# Minibinder variants against a BRA-3-like lectin

The target was a BRA-3-like lectin from Scleractinia, or possibly one domain of it.

Target sequence: KQIFIDALKHLFTLYTGICQPGWDYFDGYCYFTSLLSSTWPTAETKCAKMGSNLVTVHNQEENVYIQHRHNGEKSWIGLNDRSVEGSFVWTKKGTSNFSYWAPNQPNNYTDQDCVHTLGAKNGYTWNDVSCDNCFKFTCFKDINECTVKSHRCDVNAACQNTEGSHNCICNAGYEGDGIKCL

Starting binder sequence: QSMTALQQFIAAAERLRDELAASESEDAVDRFENGIAAEKRRLLRADPDDPEVHSFYRDVMRLIAEHRQ

The predicted pose of the binder on its target:
């Protein structure tokens, strides 16, 4: 019972305090939902200045989440064919096999197409347009678990943030698993 | 400023956790689970697709399932 209560406390802490002010937690990442519109390249630069990227969408739950935050307004995501026409990729080496195109999309044949959401009224699907259009946008970044008190490294261990998690490594002169260092 | 649905869910879950922690009853976990489910249903009435409510519920239910194994 006490282990369960402690696990609930940690989960609730994750949802209440892991992301910086102005960012929101969802399913392993922190998200920034813009209030203003930008062209796609400007949006990606704004995300980069905040230590993040335009969102890579990995699954339908994430897709619904980011669009819900924009209240159904169109918003940029990181998908684009700016490097190779007709070959859509996620910005900044994002990786995902998920796609959710609207019917008959992609269909824009201009150079350098970028992808935006269509909102709940259009089934949360996506469309491609010229990257010079202005929409709101979503940035995301991995959680640095070492910066929140939820990590459990030994006082004599260093915390290393990893993609979606963290590691504890005993300091020089100590041995153990990083949770306990002797 | 009014609380979001997720903020309301977490607040209710904290109260339910405290009741669970204080109870010596054999059905305390069942009452906690039932309270969580009822709060999810209440919050989803206004927005059945609310992704934050669904995500928090899933994570709480995962912990309940792990505890019961």
């Amino acid at each position: 019972k006490q282990i369960f209560i402690d696990a609930l406390k940690h989960l609730f802490t994750l949802y209440t305090g892991i992301c910086q002010p102005g960012w929101d937690y969802f399913d392993g990442y922190c998200y920034f939902t813009s209030l203003l519109s930008s062209t796609w390249p400007t949006a990606e630069t704004k995300c980069a200045k905040m230590g993040s990227n335009l969102v890579t969408v990995h699954n339908q739950e994430e897709n619904v989440y980011i669009q819900h935050r924009h209240n159904g307004e169109k918003s940029w995501i990181g998908l684009n064919d700016r490097s190779v026409e007709g070959s859509f990729v996620w910005t900044k080496k994002g990786t995902s096999n998920f796609s959710y195109w609207a019917p008959n999309q992609p269909n824009n044949y201009t150079d350098q197409d970028c992808v935006h959401t269509l909102g709940a009224k259009n089934g949360y699907t996506w469309n491609d347009v010229s990257c010079d259009n202005c929409f709101k946008f979503t940035c995301f970044k991995d959680i640095n678990e070492c910066t929140v008190k939820s990590h459990r490294c030994d006082v004599n261990a260093a915390c290393q943030n990893t993609e979606g998690s963290h590691n504890c490594i005993c300091n020089a002169g100590y041995e153990g698993d990083g949770i306990k260092c002797l | 400023q009014s609380m979001t649905a997720l903020q309301q869910f977490i607040a209710a879950a904290e109260r339910l956790r405290d009741e669970l922690a204080a109870s010596e009853s054999e059905d305390a976990v069942d009452r906690f689970e039932n309270g969580i489910a009822a709060e999810k249903r209440r919050l989803l009435r206004a927005d059945p697709d609310d992704p934050e409510v669904h995500s928090f519920y899933r994570d709480v239910m995962r912990l309940i399932a792990e505890h019961r194994q």

All structures and effects on binding were computed, not measured, and reflect how a structure prediction model judged each interface.

## Binder helix 1 and the target's N-terminal helix

Incorporating A13F was predicted to leave affinity essentially unaltered. In binder helix 1, A13 had touched only target F12, whereas the phenylalanine also reached target L8 and L11. Neighboring contacts were reshuffled: binder I10 traded target Y15 for F12, binder F56 gained L11, and binder R17 lost I5 and F12. These gains and losses may have cancelled. The starting design remained the incumbent, the best design so far.

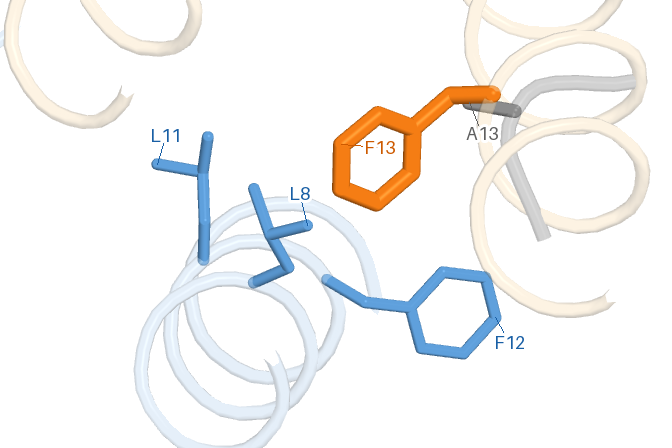
A13F beside target L8, L11 and F12, with the old side chain in gray, the new one in orange and target residues in blue. The close-ups each come from a single predicted structure, whose polar contacts are dashed; the text counts only contacts that most of the models share.

When E14G was applied, predicted binding stayed flat. Binder E14 had rested against target F12, and glycine left almost nothing of that contact. A charged side chain is a modest partner for an aromatic ring, so the contact was probably worth little. The edit was not kept.

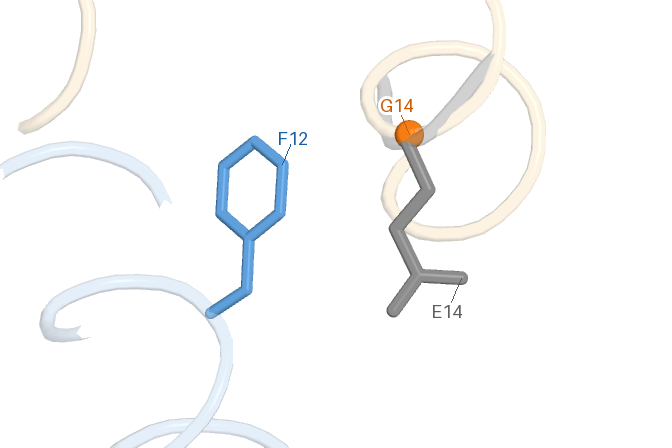
E14G beside target F12.

Modelled binding after L20F + A21V + V29I was on par with that of the incumbent. Binder F20 reproduced the leucine's contacts with target K1, F4 and I5, including a backbone hydrogen bond to K1. Binder V21 stayed on I5 and added its own backbone hydrogen bond to K1, while I29, in helix 2, still lay against F4. Binder R17 lost target I5 and K9. The larger hydrophobic residues mostly covered the same surface, and none was retained.

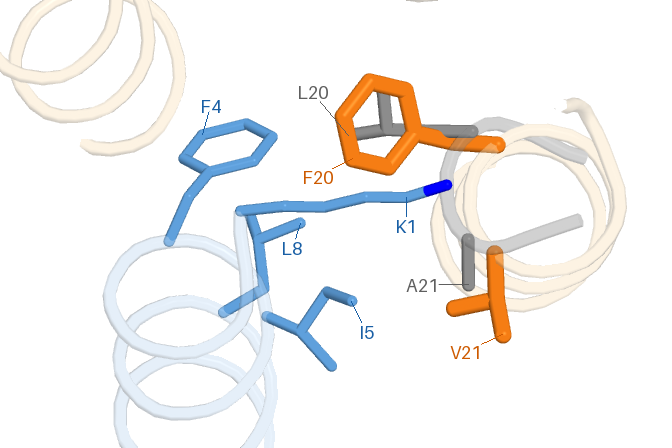
L20F and A21V beside target K1, F4, I5 and L8.

## The approach to binder helix 3

With E14Y + D50H + P51A in place, predicted binding stayed level. Binder Y14 lay on target F12, as the glutamate had. Loop residue 50 went from grazing target H68 to having no steady contact. At the start of helix 3, P51 had covered target V64, Y65 and H68, whereas alanine met H68 and R69. Binder D47 lost its hydrogen bond to H68 and binder R58 its salt bridge to target D27, but binder R17 gained a hydrogen bond to the backbone of target I5. The rearrangement brought no net benefit, and the incumbent stood.

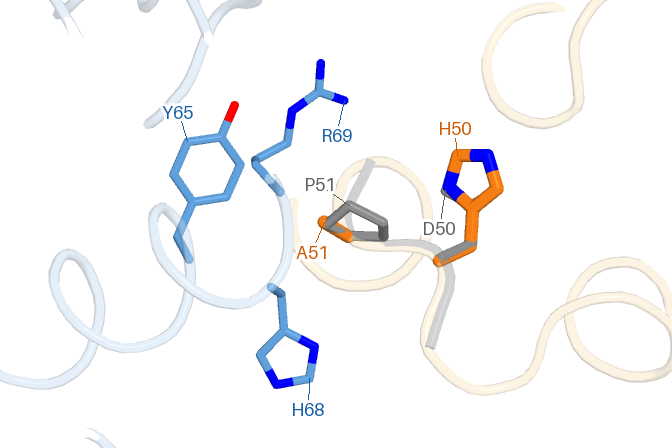
P51A and D50H near target Y65, H68 and R69, with the old binder laid onto the new pose.

Incorporating E52R was not expected to alter affinity. The arginine preserved the glutamate's contact with target Y65 and formed a salt bridge with target D24, but it also approached the positively charged target R69. Binder D59 meanwhile came near the like charge of target D27. Attraction and repulsion plausibly offset each other on this mixed surface, and the edit was dropped.

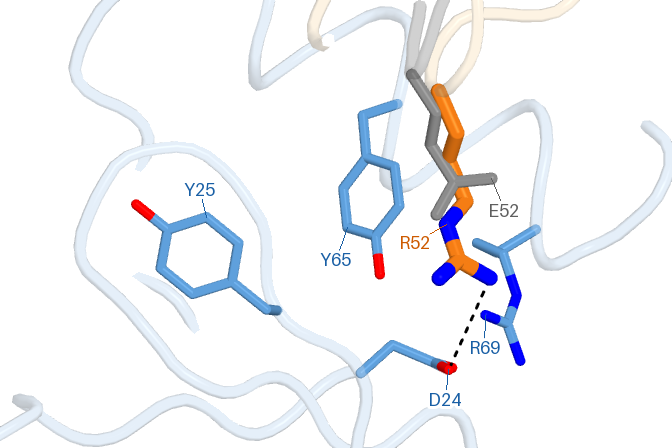
E52R among target D24, Y25, Y65 and R69.

## Around target F12, Y15 and D27

When I10R + A13Q + S23K was applied, predicted binding went down sharply. Binder I10 had lain against target Y15 and T16, A13 against F12, and loop residue S23 had made a backbone hydrogen bond to K1. The variant could not be docked reliably, so its contacts were unknown. Placing charged and polar groups against a largely hydrophobic face was a plausible cause, although no single edit could be blamed. The set was discarded.

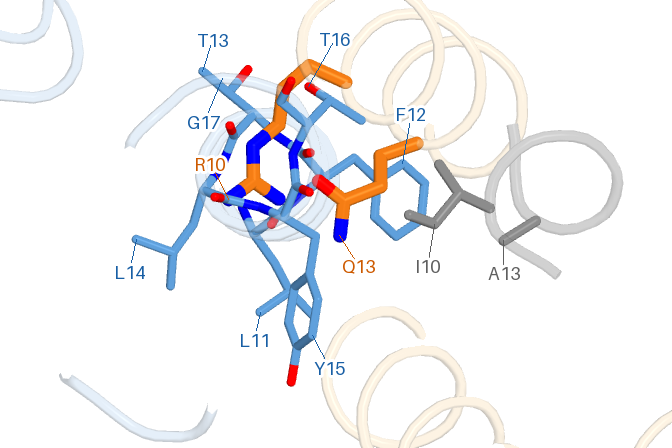
I10R and A13Q near target L11, F12, Y15 and T16, with the variant laid onto the earlier design's pose.

Computed binding after R58W was comparable to that of the incumbent. The tryptophan, in helix 3, gave up the arginine's salt bridge to target D27 and found no lasting partner. That ion pair appeared dispensable in this design, but nothing was gained and R58 stayed.

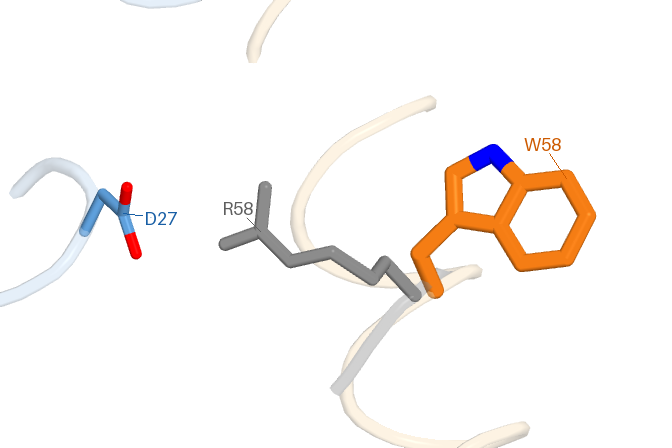
R58W near target D27.

With I10V + F56W + R58K in place, predicted binding fell. The shorter binder V10 lost target Y15 and only brushed T16. Binder W56 added target L11 to the phenylalanine's contacts with F12 and Y15, and K58 paired with target E61 instead of D27. Binder S55 lost its backbone hydrogen bond to Y15. A poorer fit around Y15 may have been responsible, but the three effects could not be separated, and none of the edits was kept.

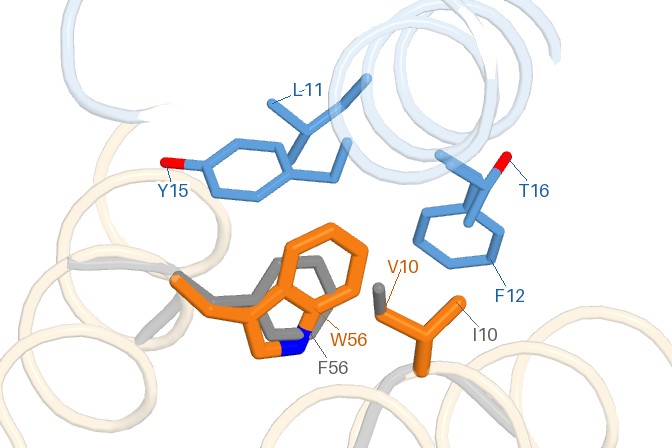
F56W and I10V beside target L11, F12, Y15 and T16.

Incorporating A13G was predicted to make little difference to affinity. Removing the methyl group nearly abolished this position's contact with target F12, which suggested that the alanine had contributed little. The incumbent was unchanged.

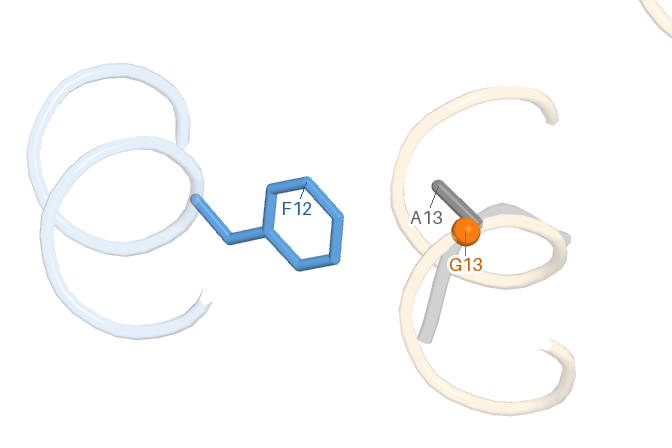
A13G beside target F12.

When S55I was applied, predicted binding went up. In binder helix 3, S55 had made two hydrogen bonds to target Y15, one involving the backbone, and had touched target F26. Isoleucine lost both bonds, remained on F26 and reached target E61. Binder D59 lost its packing against Y15 and came near the like charge of target D27. The gain despite these losses suggested that a branched hydrophobic group suited the F26 ring better than a small hydroxyl, which must shed water to form its bonds. The S55I variant became the incumbent.

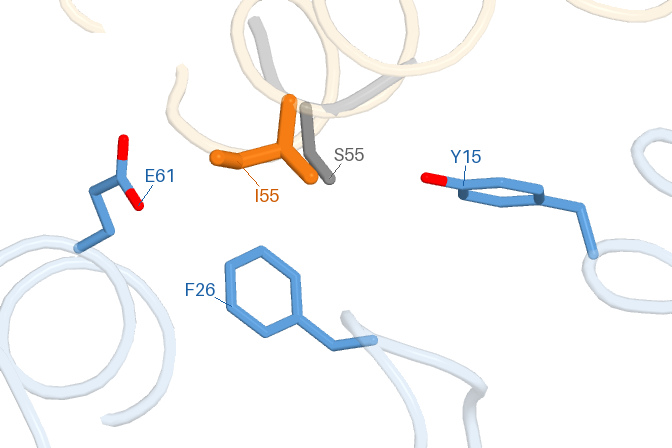
S55I among target Y15, F26 and E61.

## The end of binder helix 1 and the middle of helix 3

Modelled binding after A21L matched that of the new incumbent. Like valine earlier, leucine kept the contact with target I5 and added a backbone hydrogen bond to target K1. Extra bulk at this end of helix 1 again appeared to be tolerated without being useful, and A21 was retained.

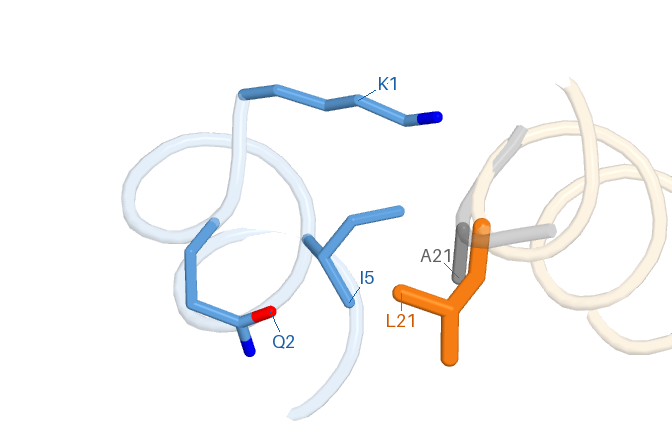
A21L beside target K1, Q2 and I5.

With R58N in place, predicted binding fell. The short, neutral asparagine lost the salt bridge to target D27 and made no persistent contact, although binder D59 was also no longer close to D27. R58W had removed the same bridge without penalty, so its loss alone did not explain the result. The bridge may have mattered more alongside I55, or asparagine may have supported the helix less well. The edit was rejected.

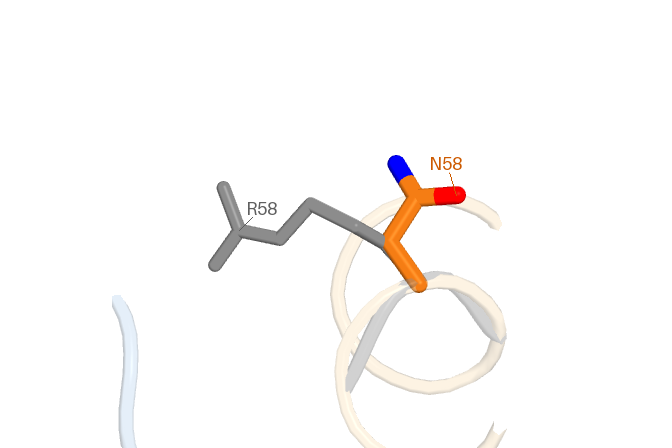
R58N, with the old binder laid onto the new pose and no target residue close enough to be drawn.

## The target face from F4 to Y15

Incorporating F56W, this time alone, was predicted to reduce affinity. Tryptophan touched the same target residues as phenylalanine, F12 and Y15, so the contacts offered no explanation. Both variants containing W56 had fared worse, which suggested that the larger ring fitted this site poorly. Binder F56 was kept.

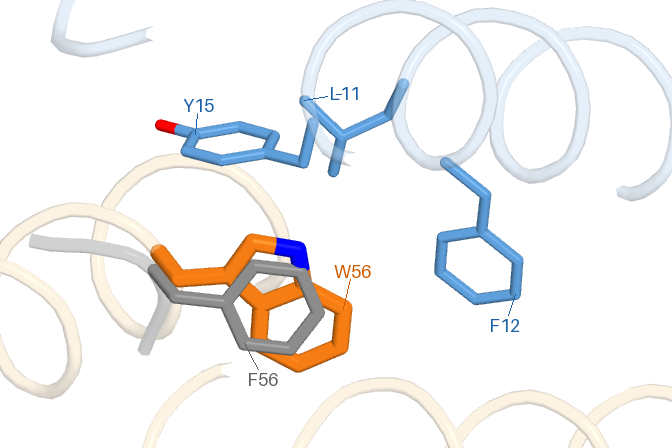
F56W beside target L11, F12 and Y15.

When A13F was applied to the incumbent carrying I55, predicted binding went up. As before, the ring extended this position's reach from target F12 to L8 and L11, binder I10 gained F12, and binder F56 gained L11. Binder R17 and F56 both lost F12, and I10 lost target T16 but this time held Y15. Fuller coverage of the hydrophobic face probably helped, although these similar contacts did not clearly explain why the edit had been neutral in the starting design. The design with S55I + A13F became the incumbent.

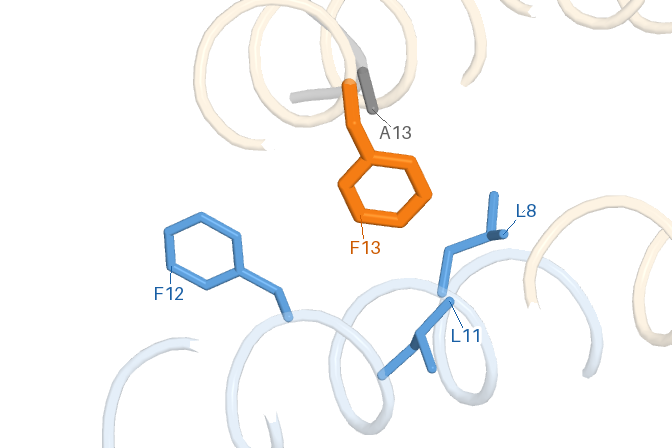
A13F in the S55I design, beside target L8, L11 and F12.

Computed binding after V29A + P51L + L63V was better than that of the incumbent. Binder A29 all but withdrew from target F4. Binder L51 kept target V64 and H68 but not Y65. In helix 3, L63 had contacted target A7, L8 and L11, whereas V63 contacted F4, A7 and L8. Binder V60 took up L11, and binder E52 formed a salt bridge with target R69. The two smaller side chains may have let the helices settle more snugly, but no edit was tested alone. All three were carried forward.

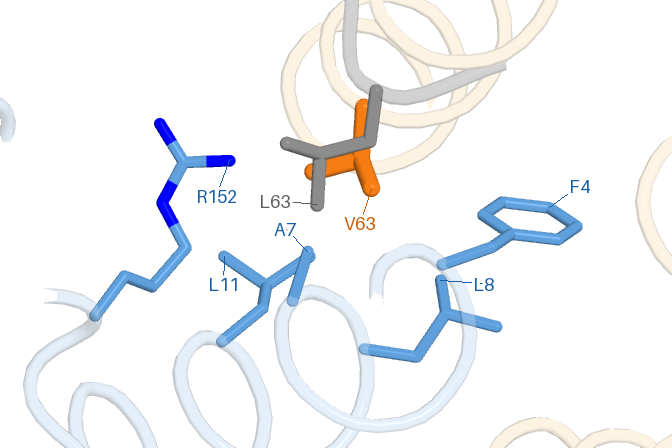
L63V near target F4, A7, L8 and L11.

With H67I in place, predicted binding fell steeply. Binder H67, near the end of helix 3, had rested on target F4, and the variant yielded no trustworthy binding geometry. A flat imidazole may suit that ring better than a β-branched side chain, but there were no new contacts against which to check this. The histidine was retained.

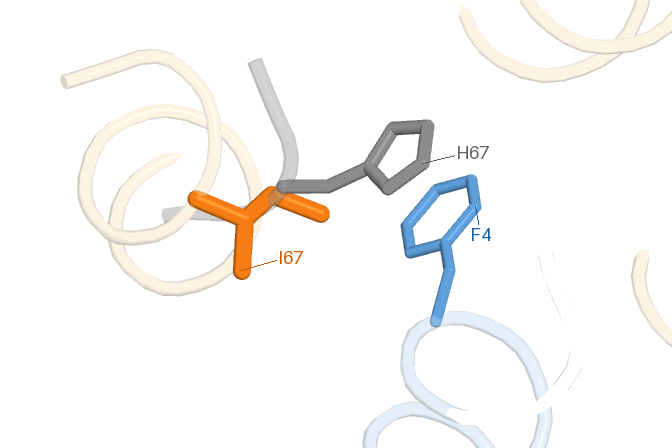
H67I beside target F4, with the variant laid onto the earlier design's pose.

Incorporating F13E + L20F + D59E was predicted to reduce affinity greatly. Binder E13 lost target L11 and only skimmed L8 and F12. Binder F20 kept the leucine's contacts and added packing against target K1. Binder E59 stayed on L11 but lost the aspartate's packing and hydrogen bond with target Y15. Binder R58 and R62 both lost salt bridges to target D27, and binder V60 lost L11. L20F had been tolerated in an earlier combination, so the charge at position 13 and the lost Y15 bond were the likelier causes, though neither was isolated. The incumbent stood.

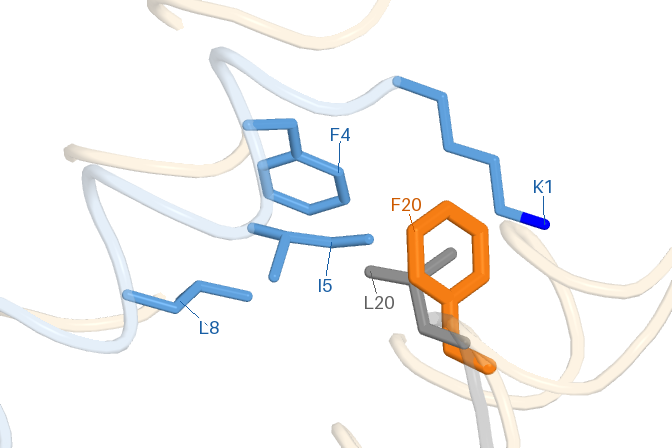
L20F beside target K1, F4, I5 and L8.

## The assembled interface

The best design carried A13F + V29A + P51L + S55I + L63V. It had a confidently modelled interface and was predicted to bind far better than the starting design.

Final binder sequence: QSMTALQQFIAAFERLRDELAASESEDAADRFENGIAAEKRRLLRADPDDLEVHIFYRDVMRVIAEHRQ

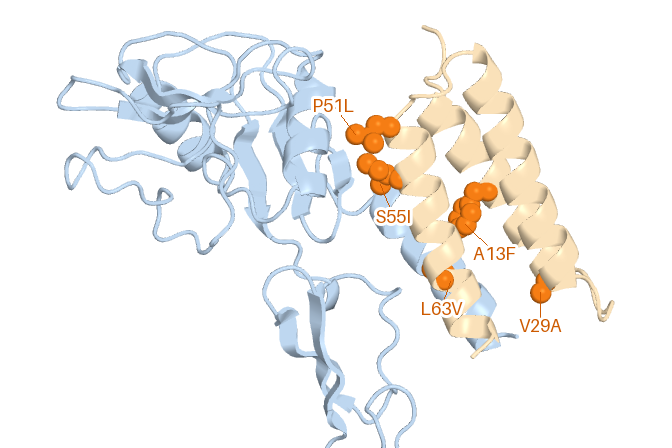
The final complex, with the target in pale blue, the binder in pale orange and side chains that differ from the start as orange spheres.

The predictions favored close hydrophobic coverage of the target's N-terminal helix. Binder I10, F13 and F56 covered the stretch from target L8 to Y15, with V60 on L11, while L20, F32, V63, I64 and H67 surrounded target F4. The two individually supported gains were a branched hydrophobic residue at 55, against target F26, and, once that was present, an aromatic ring at 13. Smaller residues at 29 and 63 and leucine at 51 were favored only as a set.

The preferred polar arrangement had binder D59 hydrogen bonded to target Y15, binder R58 paired with target D27 and E61, binder R62 with D27, and binder E52 with target R69. Binder positions 14 and 21 appeared permissive. The predictions argued against tryptophan at 56, asparagine at 58 and especially isoleucine at 67, and, on the evidence of combined edits only, against charged or polar side chains at 10 and 13 and a longer acid at 59.